Designing a minibinder against a Staphylococcaceae ArsR family regulator

This site asks a binder to cover nonpolar side chains while accommodating positive charges and exposed backbone close by. The target, an ArsR family transcriptional regulator from Staphylococcaceae, presents a helical patch of isoleucine, alanine and threonine, bordered by histidine, arginine and lysines. Arginine and lysine complicate matters, since each has a charged tip on a fairly greasy stem.

Target sequence: MEIKTCDIESVDADKVSRVKESMDADAVGKVAAIFKALGEVNRTRIVKALSLEESLCVCDIATIIDATIATTSHHLRSLHGQGIIKSRKEGKMVYYSLDDDHIRQIVSMAFLHQEELTDHDE

Starting binder: GESLLERAERLYRRMQRLAEDADDDDEALDEFHEAFDDIVDIVFAAGDPAFDEVMRQINELYLDVIRR

A model of the two together, with the target as the first chain:
Amino acid sequence: MEIKTCDIESVDADKVSRVKESMDADAVGKVAAIFKALGEVNRTRIVKALSLEESLCVCDIATIIDATIATTSHHLRSLHGQGIIKSRKEGKMVYYSLDDDHIRQIVSMAFLHQEELTDHDE
Amino acid sequence: GESLLERAERLYRRMQRLAEDADDDDEALDEFHEAFDDIVDIVFAAGDPAFDEVMRQINELYLDVIRR
């Protein structure tokens, strides 16, 4: 069974070549992982909260998302593993912030694009 | 061998021992956080209500240590 593809008449070879030459497959994979990590309601709540405050401790975040410390830590480890947030130990507490200004801009733009922020189930 | 639940419970006992020194020993505090994180990873990988009690225990102990 043959998989159908676009024929030569349908393809703009110059445009396709320029895009392919600019495509960094490793970078695409890493960026896709970032969006996958952000594609969960509680992790979105966390990054929104961190876009509003310079840093928040794990207890603050757990309170904001209405979850246990363990559940919150699970989400934070997922975000941290993808370079979305960074952590800092201070005394006995762990504090989190967005990794850099680019992540802050991505989160801000996503919310700007969405015209309504509605309370929703979870 | 050791089941995932038995491992989580063993790590919890380690958390308890580390908690005793966490106020005065930065290395013990770091290891306390690591043990907590390891148990959390086990609980979420298992996805099984049998882990509900150990999850409750680590939340309680964690709060006890950081609030002191």
């Amino acid at each position: 069974m043959e998989i159908k593809t676009c024929d030569i008449e349908s393809v703009d070879a110059d445009k396709v070549s320029r895009v392919k030459e600019s495509m960094d497959a490793d970078a695409v994979g890493k960026v896709a992982a970032i969006f996958k990590a952000l594609g969960e309601v509680n992790r979105t709540r966390i990054v929104k909260a961190l876009s509003l405050e310079e840093s928040l401790c794990v207890c603050d975040i757990a309170t904001i998302i209405d979850a246990t410390i363990a559940t919150t830590s699970h989400h934070l480890r997922s975000l941290h593993g993808q370079g979305i947030i960074k952590s800092r130990k201070e005394g006995k507490m762990v504090y989190y912030s967005l990794d850099d200004d680019h992540i802050r801009q991505i989160v801000s733009m996503a919310f700007l694009h969405q015209e309504e922020l509605t309370d929703h189930d979870e | 061998g050791e089941s995932l639940l038995e491992r989580a419970e063993r790590l919890y006992r380690r958390m308890q021992r580390l908690a005793e020194d966490a106020d005065d020993d930065d290395e013990a505090l770091d290891e306390f956080h690591e043990a907590f994180d390891d148990i959390v990873d086990i609980v979420f990988a298992a996805g099984d209500p049998a882990f509900d009690e150990v999850m409750r225990q680590i939340n309680e102990l964690y709060l006890d240590v950081i609030r002191r």

Every structure and outcome here was computed, and nothing was measured. Target residues are always labelled as such, and all others belong to the binder.

At the start, helix 2 laid F36, V40 and F44 across target I69, A70, T71 and H74, while D37 and D41 paired with target R77. From helix 3, N59 hydrogen bonded to the backbone of target I69 and A70, and the end of the chain met target K92 and M93. This design was the first lead, and each step was made on the current lead and compared with it.

1. Given V65R, the model expected diminished binding. V65, late in helix 3, had hydrogen bonded to target K92 through its backbone. Arginine could do the same but would add positive charge near a lysine. The variant could not be placed reliably, so repulsion is only a guess.

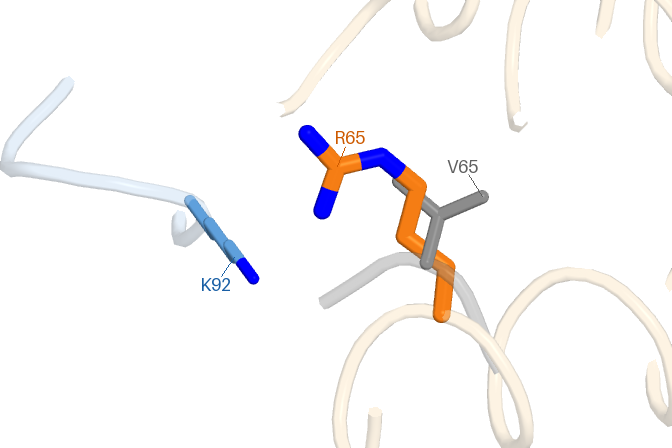
V65R beside target K92, with the old side chain gray, the new one orange and target residues blue. These views use one predicted model apiece and draw its polar contacts as dashes; the text counts only contacts that most of the models share.

2. When it came to D30S+M55L+I66V, predicted binding stayed about where it was. In helix 2, S30 replaced a salt bridge to target K89 with a hydrogen bond. In helix 3, L55 kept target A70 but lost target T71, and V66 kept target M93 but lost target K92. F44 gained contact with target A70, perhaps compensating. The lead was unchanged.

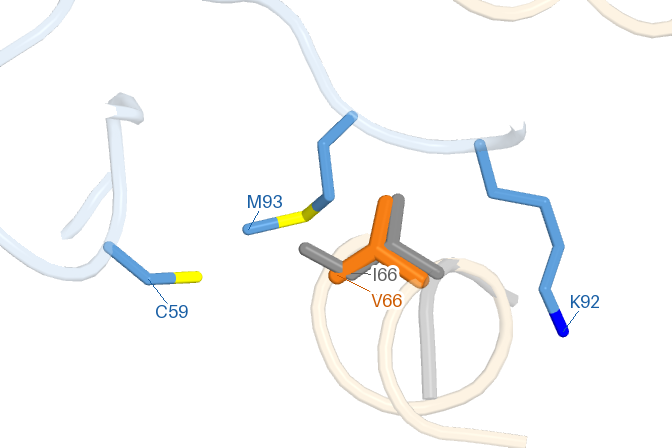
I66V with target C59, K92 and M93.

3. As for E9Q+I66P, the binder was predicted to bind far worse, and no dependable complex emerged. E9, in helix 1, had made no lasting target contact, whereas I66 had rested against target K92 and M93. Proline lacks a backbone NH and may have distorted the end of helix 3, though it was not tested alone.

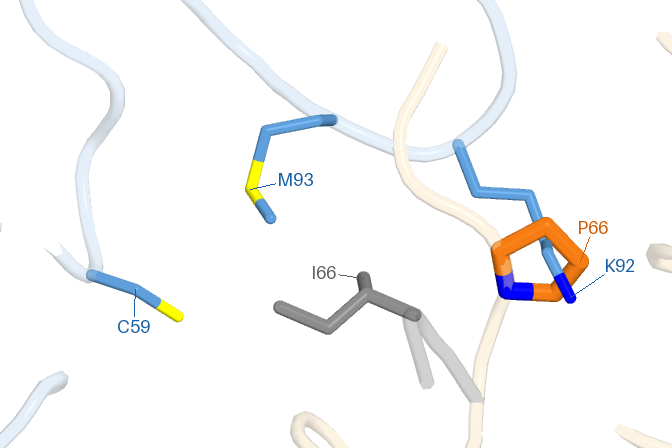
I66P laid onto the earlier design's pose, with target C59, K92 and M93.

4. Variant D37L showed a gain in predicted affinity. Leucine gave up the salt bridge to target R77 but still lay against that residue. D41 kept its own bridge and now also packed there, while F36 reached target S73. Possibly the arginine's charge was already served well enough, leaving room for a nonpolar partner. This became the current lead.

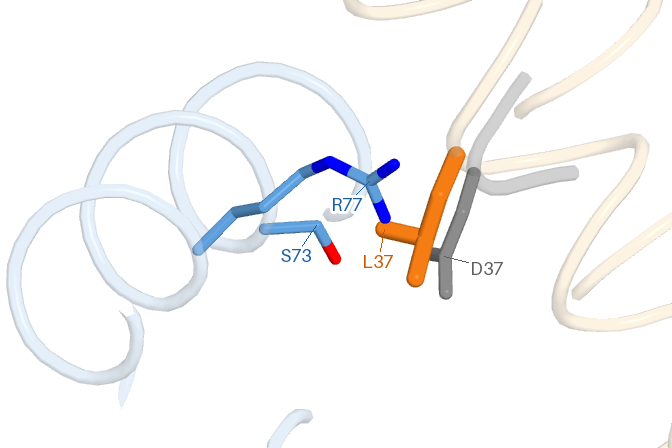
D37L with target S73 and R77.

5. Given D41E+I66M+R68N, binding was expected to weaken. The longer E41 hydrogen bonded to target H74 and still touched target R77, but lost the salt bridge. M66 preserved the old packing, and N68 kept the backbone bond to target K92 while removing a like charge. The lost bridge is a plausible cause, but was not isolated.

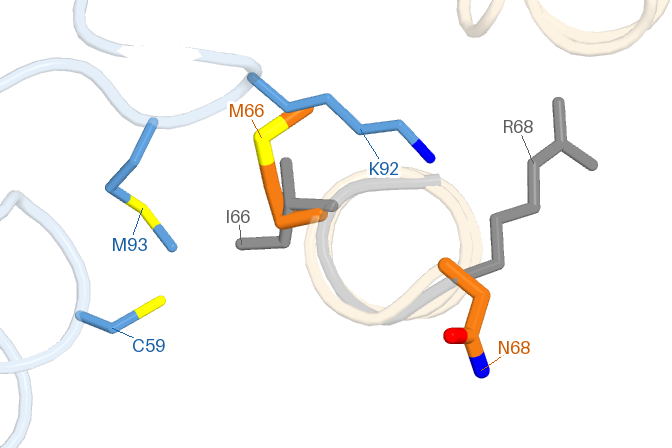
I66M and R68N with target C59, K92 and M93.

6. When it came to L37D+M55E+I66V, modelled binding held roughly level, and the lead stood. D37 recovered its bridge to target R77, E55 still touched target A70, and V66 retained only target M93. F44 gained target A70, while D41 lost its packing and N59 its bond to target I69. These contacts do not explain why undoing D37L had no apparent net cost.

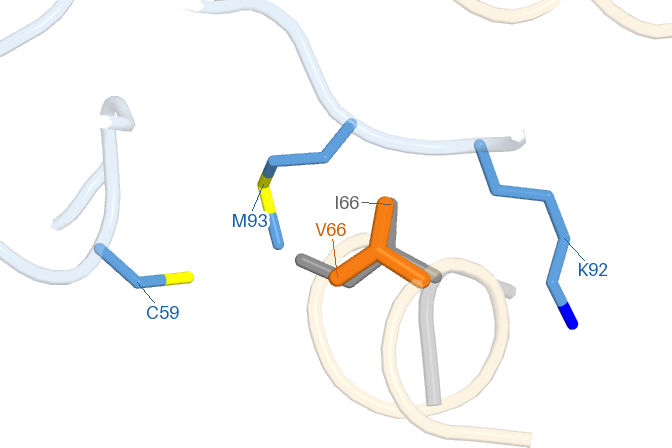
I66V near target C59, K92 and M93.

7. As for L37V+I66V, the binder ended up weaker in the prediction. V37 still met target R77, and V66 held target M93 while releasing target K92. Valine is shorter than leucine and less comfortable in a helix, so it may have covered the arginine less well, although either change could have contributed.

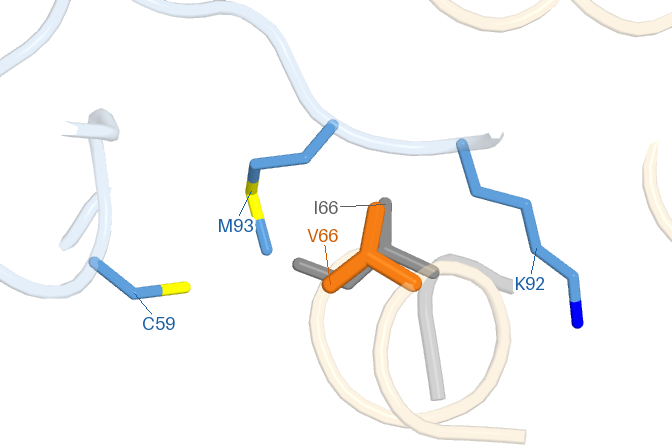
I66V alongside target C59, K92 and M93.

8. Variant D38Q+V40F+N59A showed a large loss in computed affinity, with no trustworthy binding arrangement. It removed the charge with which D38 had paired with target R77, and the N59 amide that bonded to target backbone. It also put a bulky ring where V40 had fitted against target A70 and H74. Crowding, lost polar bonds or both could have been responsible.

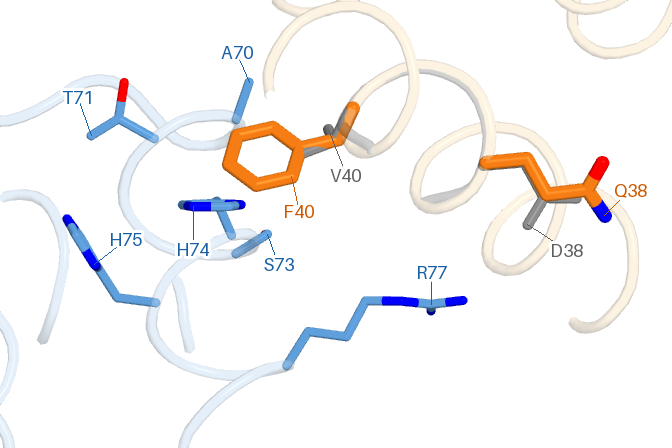
V40F and D38Q laid onto the earlier design's pose, with target A70, T71, S73, H74, H75 and R77.

9. Given F44M+I66V, the model expected poorer binding. M44 still met target T71 and H74, and V66 met target K92 and M93. E34 even gained a salt bridge to target R77, and L37 added contacts with target S73 and R77. The contacts therefore do not explain the loss, though a flat ring may suit the histidine better than a flexible chain.

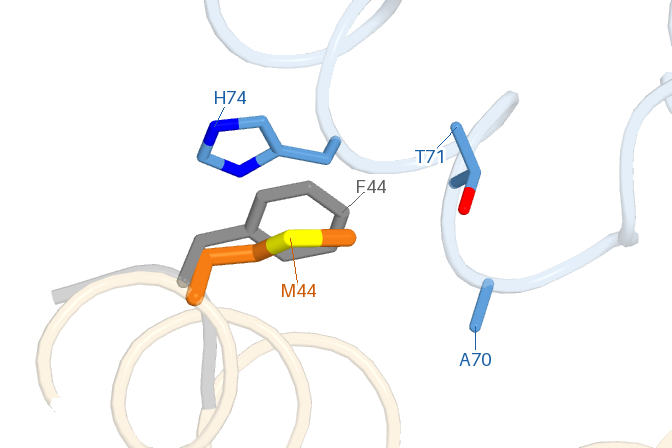
F44M with target A70, T71 and H74.

10. When it came to D23Y+I58M+I66Q, predicted binding got worse. Loop residue 23 lost its salt bridge to target K92, position 58 lost a glancing contact with target A70, and polar Q66 only grazed target C59 and M93. The hydrogen bonds from H33 and V65 to target K92 also disappeared, suggesting that this whole edge had loosened.

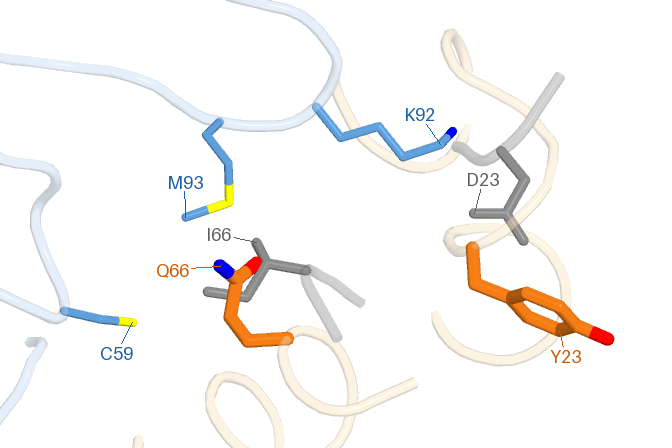
I66Q and D23Y with target C59, K92 and M93.

11. As for F36H+D41N, the binder came out far weaker in the model, without a credible docked position. F36 had covered target I69, A70 and S73, a largely nonpolar patch probably less suited to histidine. Neutral N41 could not form the salt bridge to target R77. Their separate costs are unknown.

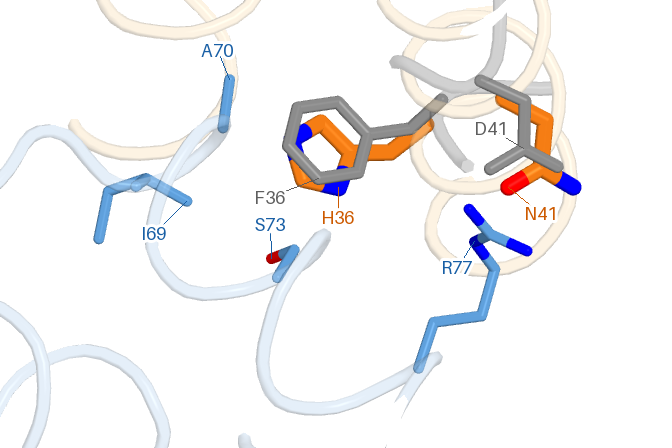
F36H and D41N with target I69, A70, S73 and R77.

12. Variant L37R showed a loss in predicted affinity. R37 still lay against target R77, but brought its own positive charge close. Repulsion probably outweighed the packing, which leucine had supplied without that penalty.

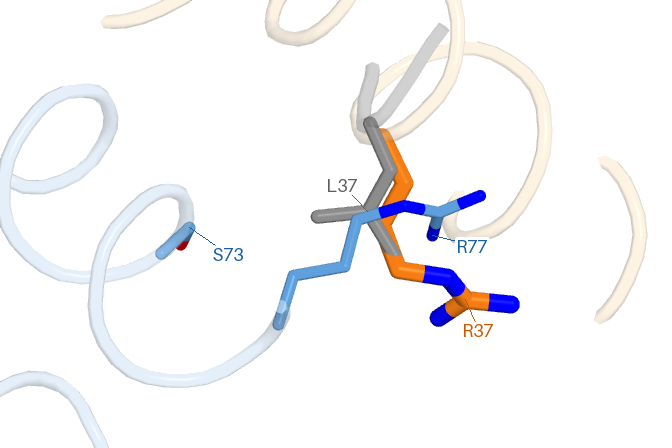
L37R with target S73 and R77.

13. Given S3T+L37D+I66V, expected binding was diminished. Position 3, in helix 1, had no steady partner on the target, and V66 kept the isoleucine's contacts. D37 regained its salt bridge, but F36 left target S73 and D41 stopped packing against target R77. That reversed the contact gains of step 4 and fits a preference for leucine, although step 6 suggests the context matters.

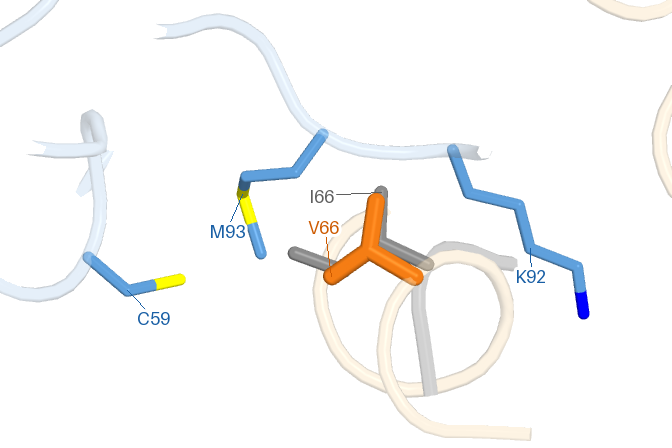
I66V next to target C59, K92 and M93.

14. When it came to N59G+I66E, computed binding declined. Glycine lost the hydrogen bonds to target I69 and A70 and may have made helix 3 floppier. E66 touched target M93 but no longer target K92, despite the opposite charge. H33 and V65 also lost their bonds to that lysine, and F36 slipped off target A70.

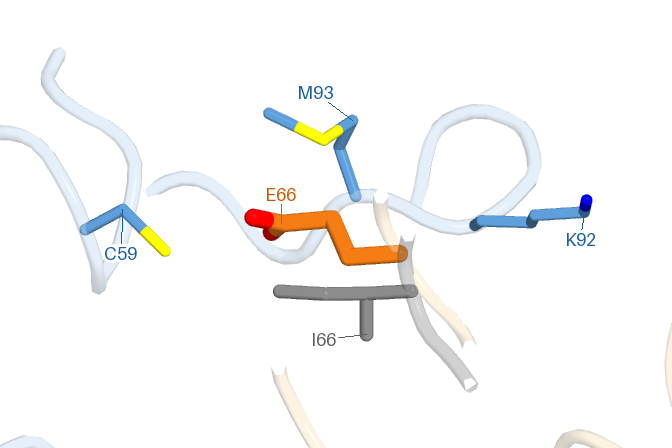
I66E with target C59, K92 and M93.

15. As for N59D+E60A, the binder was predicted to bind better. D59 kept the bonds to the backbone of target I69 and A70 and added packing against that isoleucine. These residues begin a target helix, where free NH groups generally welcome a negative charge. Position 60 made no steady contact either way, but alanine may have stabilized helix 3 or avoided repulsion with D59. Both changes entered the current lead.

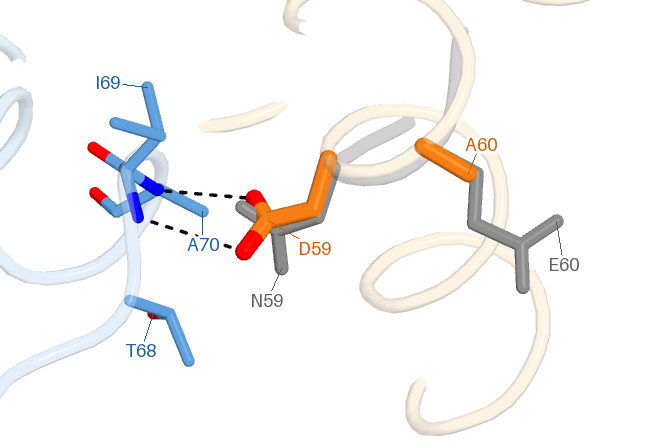
N59D and E60A with target T68, I69 and A70.

16. Variant D41P showed a large drop in modelled affinity. Proline hardly reached target R77, losing both the salt bridge and the packing, and probably strained helix 2. M55 also left target A70. A new backbone bond from L37 to target R77 and contact between D59 and target T68 evidently did not compensate.

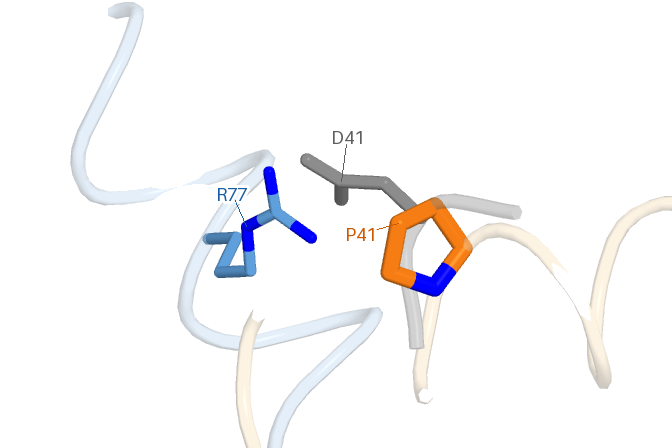
D41P with target R77.

17. Given V43A+M55L+I66V, the model expected improved binding. Position 43, in helix 2, had no steady target contact before or after, L55 only brushed target A70, and V66 met target M93 as isoleucine had. F36 lost target S73, so the contacts do not explain the gain. A subtle repacking between the binder's helices is possible. All three changes were carried forward.

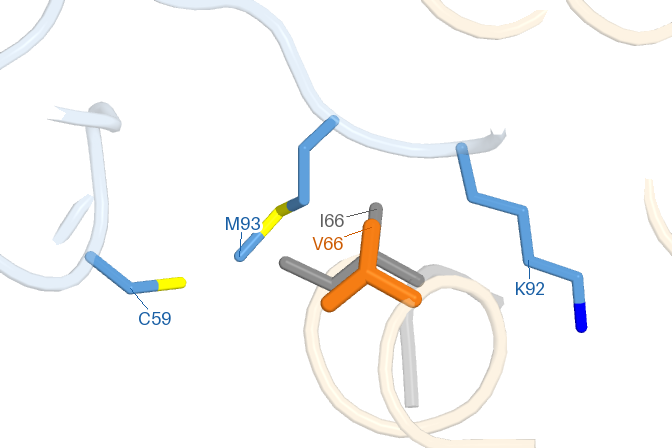
I66V shown with target C59, K92 and M93.

The best design was that of step 17, carrying D37L+V43A+M55L+N59D+E60A+I66V. It was predicted to bind far better than the start, with a confidently modelled interface.

Final binder: GESLLERAERLYRRMQRLAEDADDDDEALDEFHEAFLDIVDIAFAAGDPAFDEVLRQIDALYLDVVRR

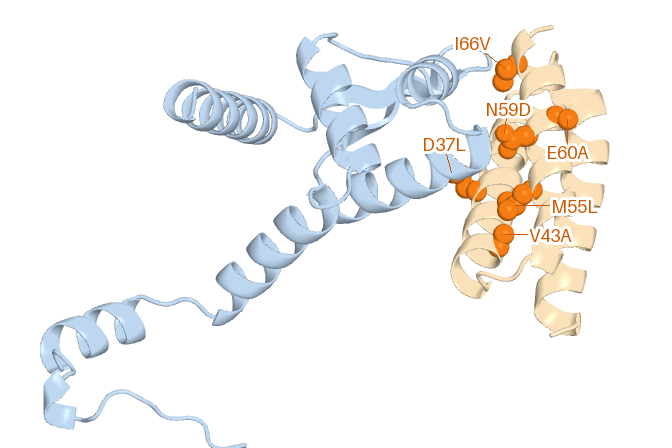
The final complex, with the target pale blue, the binder pale orange and side chains that differ from the start as orange spheres.

The predictions favor a nonpolar center, with aromatic F36 and F44 flanking compact V40 over target I69, A70, T71 and H74, and Y62 and L63 also covering target I69. At target R77, they favor leucine at 37 for packing and aspartate at 41 for charge. Position 59 appears to want a short hydrogen bond acceptor facing the target backbone, with aspartate doing best in company with A60.

At the edge, the favored design keeps acidic D23 and D30 by target K92 and K89 respectively, hydrogen bonds from H33 and V65 to target K92, and a branched nonpolar residue at 66 against target M93. The predictions argue against arginine at 37 or 65 and proline in the contacting helices. Less certainly, because those changes came in groups, they also disfavor extra bulk at 40, loss of the acceptor at 59, and polar side chains at 36 or 66.